# A nanobody against a META domain protein, step by step

The target is a META domain-containing protein from Arthrobacter: MRTRFTFLALALLLGAAACAADPGGSGSPASPDDSGSGGPSPSSSAAGSAAGTWGNPENTREPSLELHEDGRLTGTDGCNRLMGQWALEEGKVIFKEVAMTMMACPDVDQWLASAVSAVPAADTLLVYDGAGNEIGTLTR

The starting nanobody, numbered sequentially along its chain: QVQLQESGGGLVQAGGSLRLSCAASGSDISGLLAGWYRQAPGKQREFVAISLRSITDYAGSVKGRFTISRDNAKNTVYLQMNSLEPEDTAVYYCNVILNRVGYWGQGTQVTVSA

Predicted complex (target, then binder):
Amino acid sequence: MRTRFTFLALALLLGAAACAADPGGSGSPASPDDSGSGGPSPSSSAAGSAAGTWGNPENTREPSLELHEDGRLTGTDGCNRLMGQWALEEGKVIFKEVAMTMMACPDVDQWLASAVSAVPAADTLLVYDGAGNEIGTLTR
Amino acid sequence: QVQLQESGGGLVQAGGSLRLSCAASGSDISGLLAGWYRQAPGKQREFVAISLRSITDYAGSVKGRFTISRDNAKNTVYLQMNSLEPEDTAVYYCNVILNRVGYWGQGTQVTVSA
Repeated sequence: MRTRFTFLALALLLGAAACAADPGGSGSPASPDDSGSGGPSPSSSAAGSAAGTWGNPENTREPSLELHEDGRLTGTDGCNRLMGQWALEEGKVIFKEVAMTMMACPDVDQWLASAVSAVPAADTLLVYDGAGNEIGTLTR
Repeated sequence: QVQLQESGGGLVQAGGSLRLSCAASGSDISGLLAGWYRQAPGKQREFVAISLRSITDYAGSVKGRFTISRDNAKNTVYLQMNSLEPEDTAVYYCNVILNRVGYWGQGTQVTVSA
């Protein structure tokens, strides 16, 4: 009694070339036809540059952002430092690859830490989270 | 998951210079948010300098006097401190953010005498 099992080696070549070099290119934003309730409309008169300082960076207990013309982002949520990138896409500021420090500040409303996008309107930056909620504003 | 060891602190006269080092082990920190904080006696720990890849930022009180830098081959972050003032006297801490967790070294004492 000798049973010989012949193993058929099925070589499945799954070529998953995960080239994870996503360049920080300008991605096309989602279509702007946002008919959801409470969604802000960008002002047609806000053709000015989004680059610059928003908020008061001299007051480190309050949120502020510096949107550098070269696409760098620096700032604070009033507690932690923020660093990353931004781009202007269809009149909307998109925050990209934002890293944050991990201090605890129980007396600070760190609402800027949740920011994903913003809409500039003259001297006001309307800031939104990933769910599309307006979470705060910064003035210049 | 990452261990941080500061060195290079000491006693220096006002106007002098020191270079602090933060050697990391356990994980490669070259792509991570890393920085320096300080704490004077009786005060809260305060931000000094931060680096993420080629981006740096500084507290207003040290801008132009302090420089954060890295040697990725040595897995090390530096703080060059020039034109030191007595108000710079503190324990200096290295901080690294890995997987949304902040890691701290034990600190190195810097004392600036008048």

All structures and binding effects here are computed, not measured.

1. The binder's Asp28, in CDR1, has no steady contact with the target, while its Leu52, in CDR2, rests against the target's Met83. Do p.Asp28Asn and p.Leu52Phe reduce affinity? No, predicted affinity seems steady. Asn28 stays out of the interface, and the larger Phe52 reaches the target's Ala99 as well as Met83, to no clear benefit. The starting design stays.

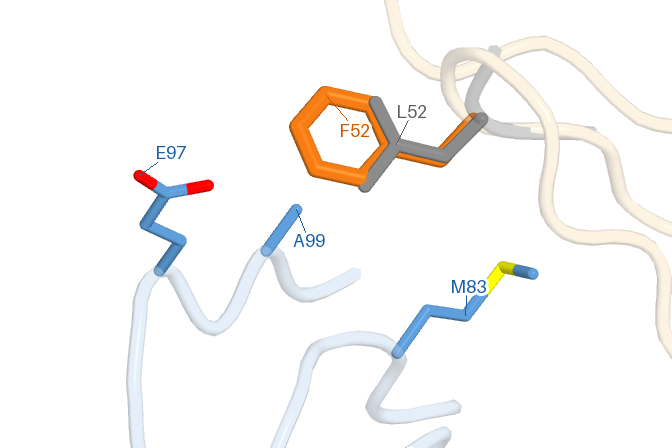
The p.Leu52Phe substitution beside target Met83, Glu97 and Ala99, with the old side chain gray, the new one orange and the target blue. In every panel, a dashed line is a polar contact in that particular model; the discussion ignores those that don't recur across predictions.

2. In CDR1, Leu33 nestles against the target's Met83, Ala99, Met100 and Thr101; in CDR2, Ile55 lies against its Arg72 and Met83. If p.Leu33Val and p.Ile55His were made, would binding suffer? Yes, predicted binding would suffer badly, and the binder cannot be placed reliably. Valine may be too short, or histidine too polar, but the pair leaves the cause open.

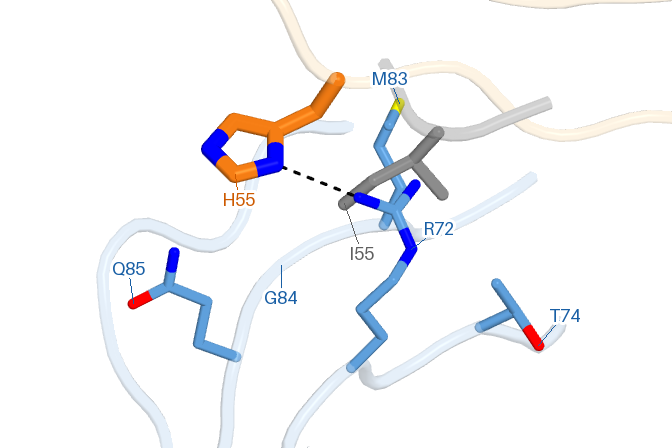
The p.Ile55His substitution with target Arg72, Thr74, Met83, Gly84 and Gln85.

3. The binder's Leu52 touches the target's Met83, and nearby Ser54 makes no lasting contact. Do p.Leu52Phe and p.Ser54Asp sacrifice binding strength? No, predicted strength is preserved. The ring again adds the target's Ala99, and Asp54 finds no partner, which may be why its charge is tolerated. Neither is kept.

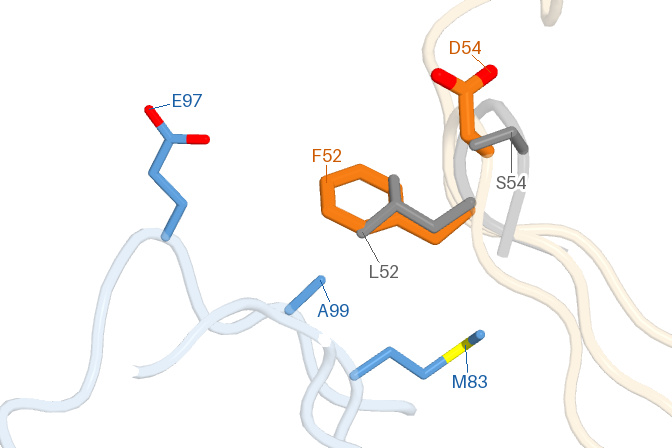
The p.Leu52Phe and p.Ser54Asp substitutions near target Met83, Glu97 and Ala99.

4. In CDR2, Ser51 grazes the target's Met83, and Leu52 sits against it. Do p.Ser51Pro and p.Leu52Glu impair binding? Yes, predicted binding is severely impaired, with no dependable binding position. Glutamate would put a charge against a greasy methionine, and proline could distort the loop; either might be enough.

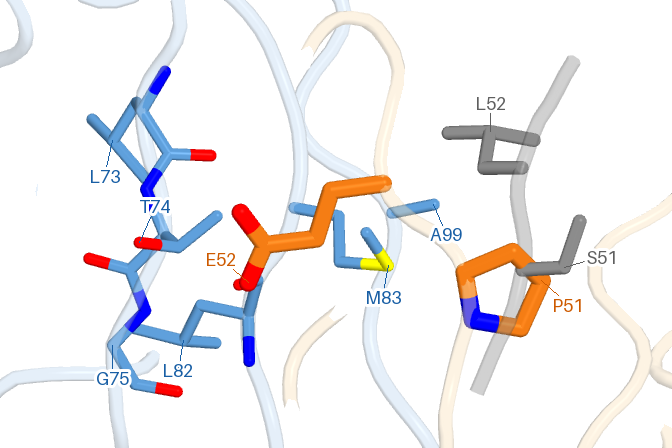
The p.Ser51Pro and p.Leu52Glu variant laid onto the earlier design's pose, with target Leu73, Thr74, Gly75, Leu82, Met83 and Ala99.

5. Leu52 still has the target's Met83 as its partner. Would the binder bind better or worse after p.Leu52Phe alone? Neither, the prediction is similar. Phe52 spans the target's Met83 and Ala99, so a ring fits here, but the starting design remains the best design so far.

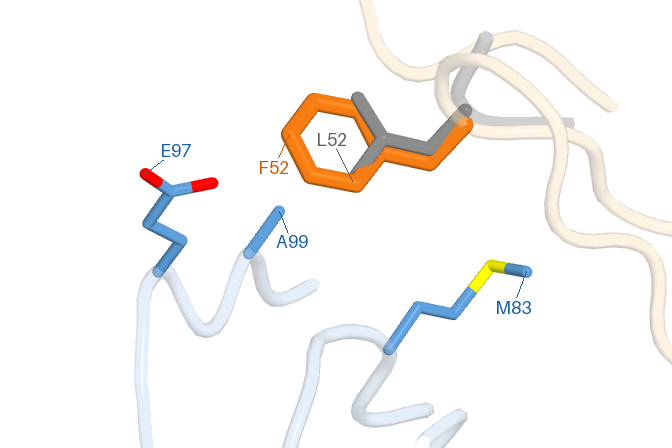
The p.Leu52Phe substitution with target Met83, Glu97 and Ala99.

6. In CDR2, Thr56 brushes the target's Met83, while Asp57 lies against its Thr74 and forms a salt bridge with its Arg81. Are p.Thr56Ile and p.Asp57Glu likely to be harmful to binding? Yes, they are predicted to be very harmful. Yet both new residues keep the old contacts, and the binder's Tyr37 adds packing against the target's Thr101. The contacts do not explain the loss, though glutamate's extra length could strain the fit.

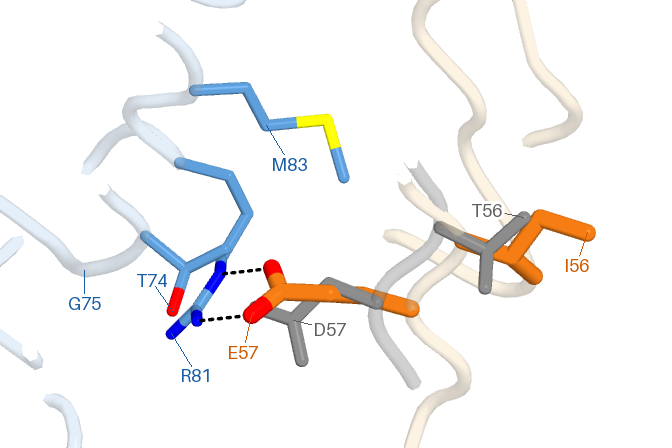
The p.Thr56Ile and p.Asp57Glu substitutions with target Thr74, Gly75, Arg81 and Met83.

7. In CDR3, Ile97 presses against the target's Thr101 and Met102, and Val101 has no steady contact. Do p.Ile97Thr and p.Val101Ile reduce affinity? No, predicted affinity seems to increase, and this becomes the best design so far. Thr97 only skims the target's Met100, Thr101 and Met102, while the binder's Ile101 just reaches Met102. Such light contacts offer no clear explanation, and neither substitution can be credited separately.

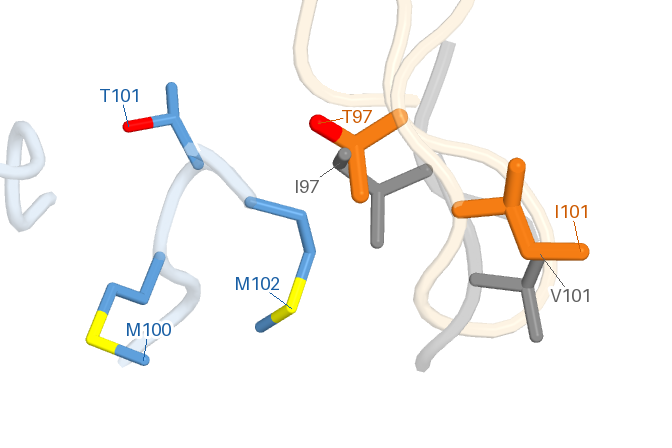
The p.Ile97Thr and p.Val101Ile substitutions with target Met100, Thr101 and Met102.

8. The binder's Arg100, in CDR3, makes glancing contact with the target's Met102. If p.Arg100Met were made, would binding suffer? No, it is expected to hold steady. The new methionine settles against Met102, a natural nonpolar pairing, but the closer contact brings no evident gain and is not carried forward.

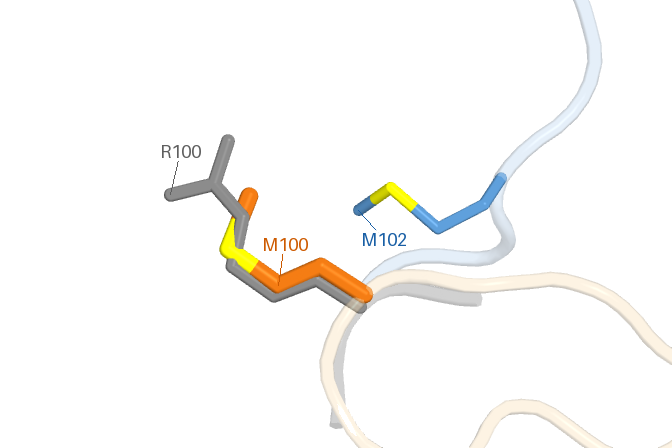
The p.Arg100Met substitution beside target Met102.

9. Leu52 meets the target's Met83, and Ile55 now lies across its Arg72, Met83 and Gly84. Do p.Leu52Ile and p.Ile55Phe sacrifice binding strength? Yes, predicted strength is sacrificed. Ile52 keeps its partner, but Phe55 trades Met83 and Gly84 for the target's Gln85, retaining Arg72. The binder's Leu33 also loses Met83, so poorer coverage of that methionine is a plausible cause.

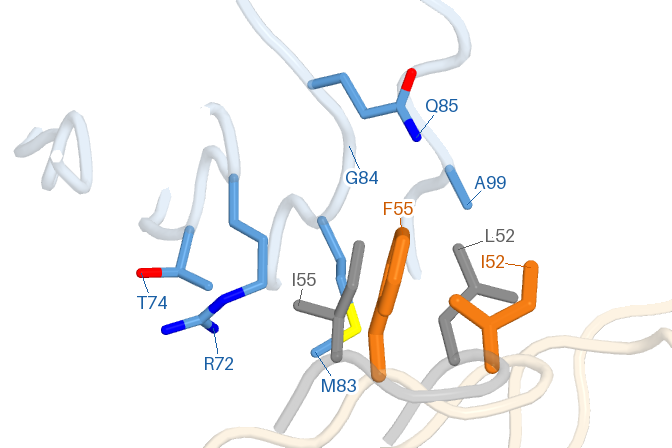
The p.Leu52Ile and p.Ile55Phe substitutions with target Arg72, Thr74, Met83, Gly84, Gln85 and Ala99.

10. In the design carrying Thr97 and Ile101, Leu52 rests on the target's Met83. Does p.Leu52Phe impair binding of this binder? No, it improves predicted binding and joins the best design so far. Phe52 covers the target's Met83 and Ala99. The binder's Arg53 also regains a salt bridge to the target's Glu97, present in the starting design, and Asp57 picks up Met83. The ring may help seat CDR2 as a whole. Since it was neutral earlier, its benefit seems to depend on the changed CDR3.

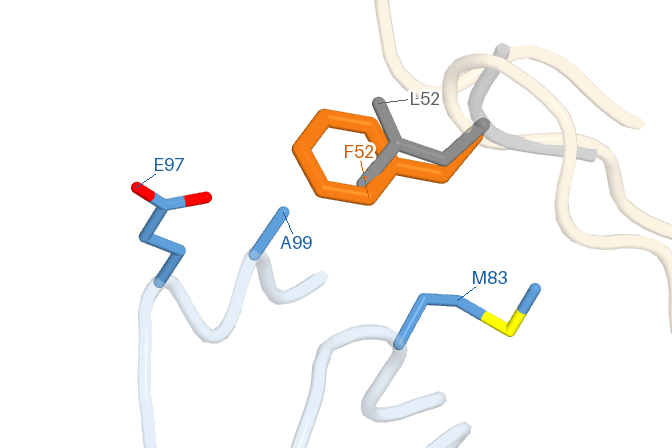
The p.Leu52Phe substitution next to target Met83, Glu97 and Ala99.

11. Ile55 contacts the target's Arg72, Met83 and Gly84, while Gly102, in CDR3, lightly touches its Met102. Would the binder bind better or worse after p.Ile55Leu and p.Gly102Lys? Much worse, apparently: the prediction no longer settles on a trustworthy complex. Leucine branches differently from isoleucine, and lysine adds bulk and charge where there was no side chain. Either could upset the fit.

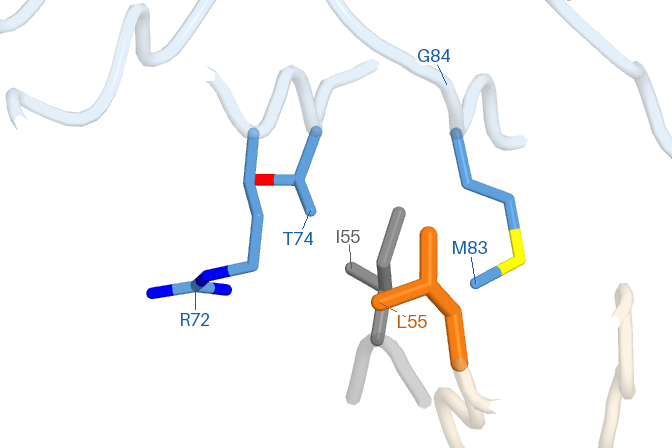
The p.Ile55Leu substitution with target Arg72, Thr74, Met83 and Gly84.

12. Leu33 sits among the target's Met83, Ala99, Met100 and Thr101, and the binder's Gly102 grazes its Met102. Are p.Leu33Phe and p.Gly102Asn likely to be harmful? Yes, the predicted harm is large. Phe33 keeps those partners, Asn102 hydrogen-bonds to the target's Met102 backbone and touches Met103, and Thr97 closes on Met102. But CDR2 loosens: Arg53 loses the target's Glu97, Ile55 loses Gly84, and Asp57 loses Met83. The added bulk may shift the binder, gaining contacts on one side at the other's expense.

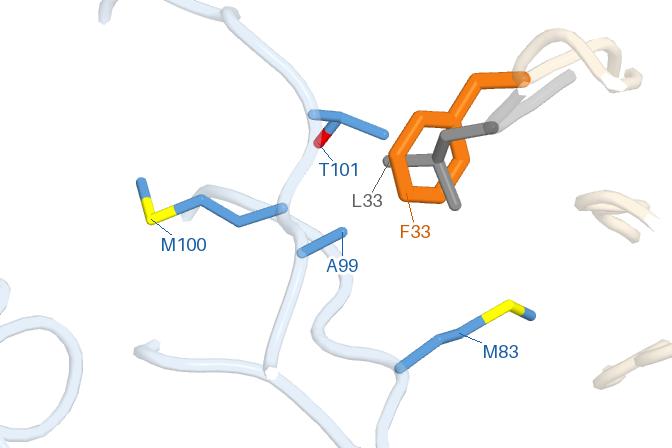
The p.Leu33Phe substitution with target Met83, Ala99, Met100 and Thr101.

13. Again, Leu33 lies against the target's Met83 and Ala99 through Thr101, with Gly102 just reaching its Met102. Do p.Leu33Ile and p.Gly102Leu reduce affinity? Yes, predicted affinity seems to decrease. Leu102 meets the target's Met102 and Met103, and the binder's Thr97 and Arg100 also press on Met102. However, Ile33 lets go of the target's Thr101, and Asp57 of Met83. Extra CDR3 contact apparently fails to make up for losses elsewhere.

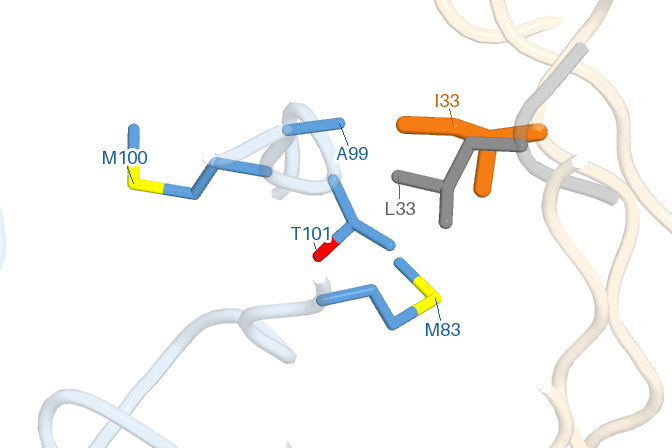
The p.Leu33Ile substitution with target Met83, Ala99, Met100 and Thr101.

14. Arg53 forms a salt bridge with the target's Glu97; Asp57 forms one with its Arg81 and touches Thr74 and Met83. If p.Arg53Leu and p.Asp57Phe were made, would binding suffer? Yes, predicted binding would suffer greatly, leaving no credible docked arrangement. Nonpolar side chains can form neither bridge, which probably matters, although the ring might also crowd the site.

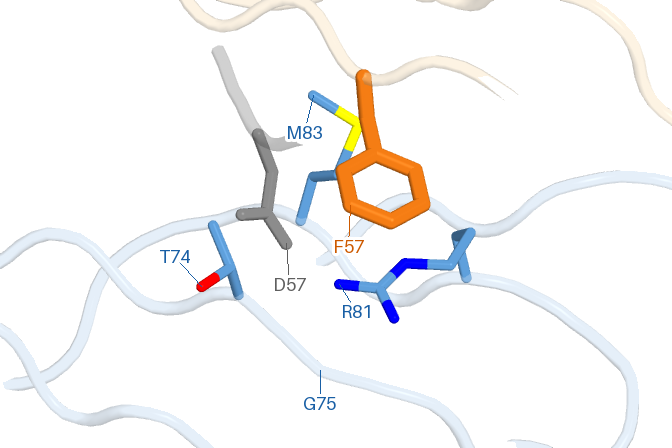
The p.Asp57Phe substitution with target Thr74, Gly75, Arg81 and Met83.

15. Phe52 spans the target's Met83 and Ala99, and the binder's Gly102 brushes its Met102. Do p.Phe52Ile and p.Gly102Arg sacrifice binding strength? Yes, predicted strength falls steeply, and the binder's placement becomes uncertain. Isoleucine lacks the ring's reach, but it allowed a defined complex in step 9, which casts some suspicion on the bulky, charged arginine.

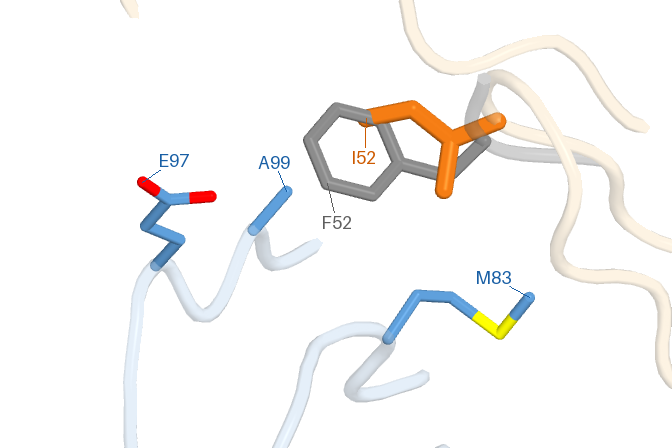
The p.Phe52Ile variant laid onto the earlier design's pose, with target Met83, Glu97 and Ala99.

16. Arg53 pairs with the target's Glu97, and Asp57 with its Arg81, alongside Thr74 and Met83. Do p.Arg53Ala and p.Asp57Ser impair binding? Yes, predicted binding is heavily impaired, and no reliable complex emerges. These small residues are unlikely to crowd anything, so, together with step 14, the result suggests that at least one of the two charges matters.

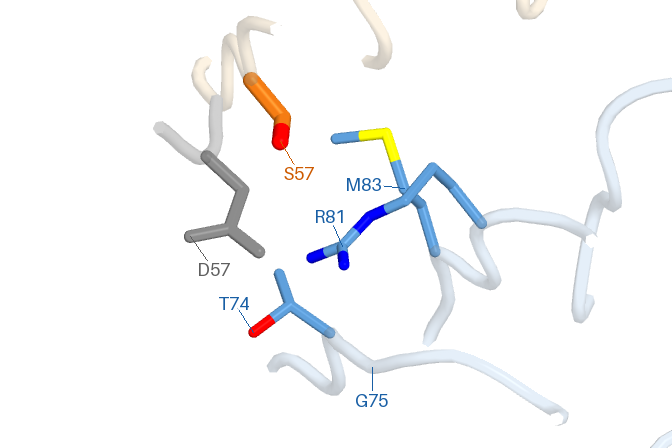
The p.Asp57Ser substitution with target Thr74, Gly75, Arg81 and Met83.

The best design overall comes from step 10 and carries p.Leu52Phe, p.Ile97Thr and p.Val101Ile. It is predicted to bind far better than the starting nanobody, through a confidently modelled interface.

Its sequence is: QVQLQESGGGLVQAGGSLRLSCAASGSDISGLLAGWYRQAPGKQREFVAISFRSITDYAGSVKGRFTISRDNAKNTVYLQMNSLEPEDTAVYYCNVTLNRIGYWGQGTQVTVSA

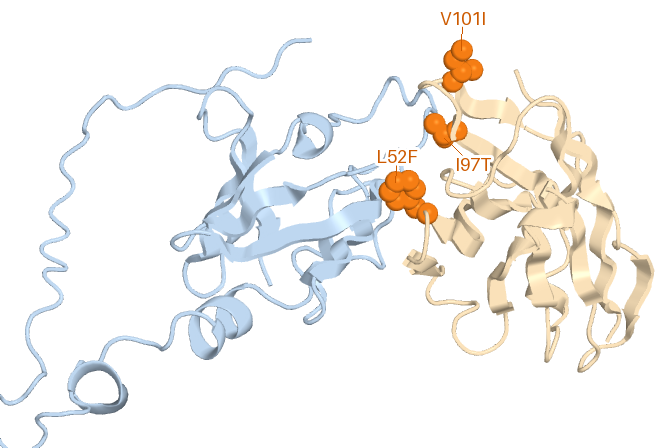
The final complex, with the target pale blue, the binder pale orange and the side chains that differ from the start as orange spheres.

For this target, the predictions favor a nonpolar cradle around Met83, built from the binder's Leu33, Ile50, Phe52 and Ile55. Leu33 and Phe52 extend it onto the target's Ala99 loop, with phenylalanine preferred over leucine at 52 once Thr97 and Ile101 are in place. Complementary charges flank the cradle: Arg53 faces the target's Glu97, and Asp57 its Arg81. Framework aromatics complete the surface, Phe47 against the target's Arg81 and Tyr37 and Trp104 against Met103, though these and Ile50 were never varied.

In CDR3, the predictions favor light contact, with Thr97 and Ile101 together and glycine left at 102. They argue against removing both CDR2 charges, and every variant that replaced the binder's Leu33, Ile55, Asp57 or Gly102 fared worse, even with similar side chains. Those substitutions always came in pairs, so individual blame is uncertain. Added contact with the target's Met102 and Met103 appears not to be worth loosening the hold around Met83.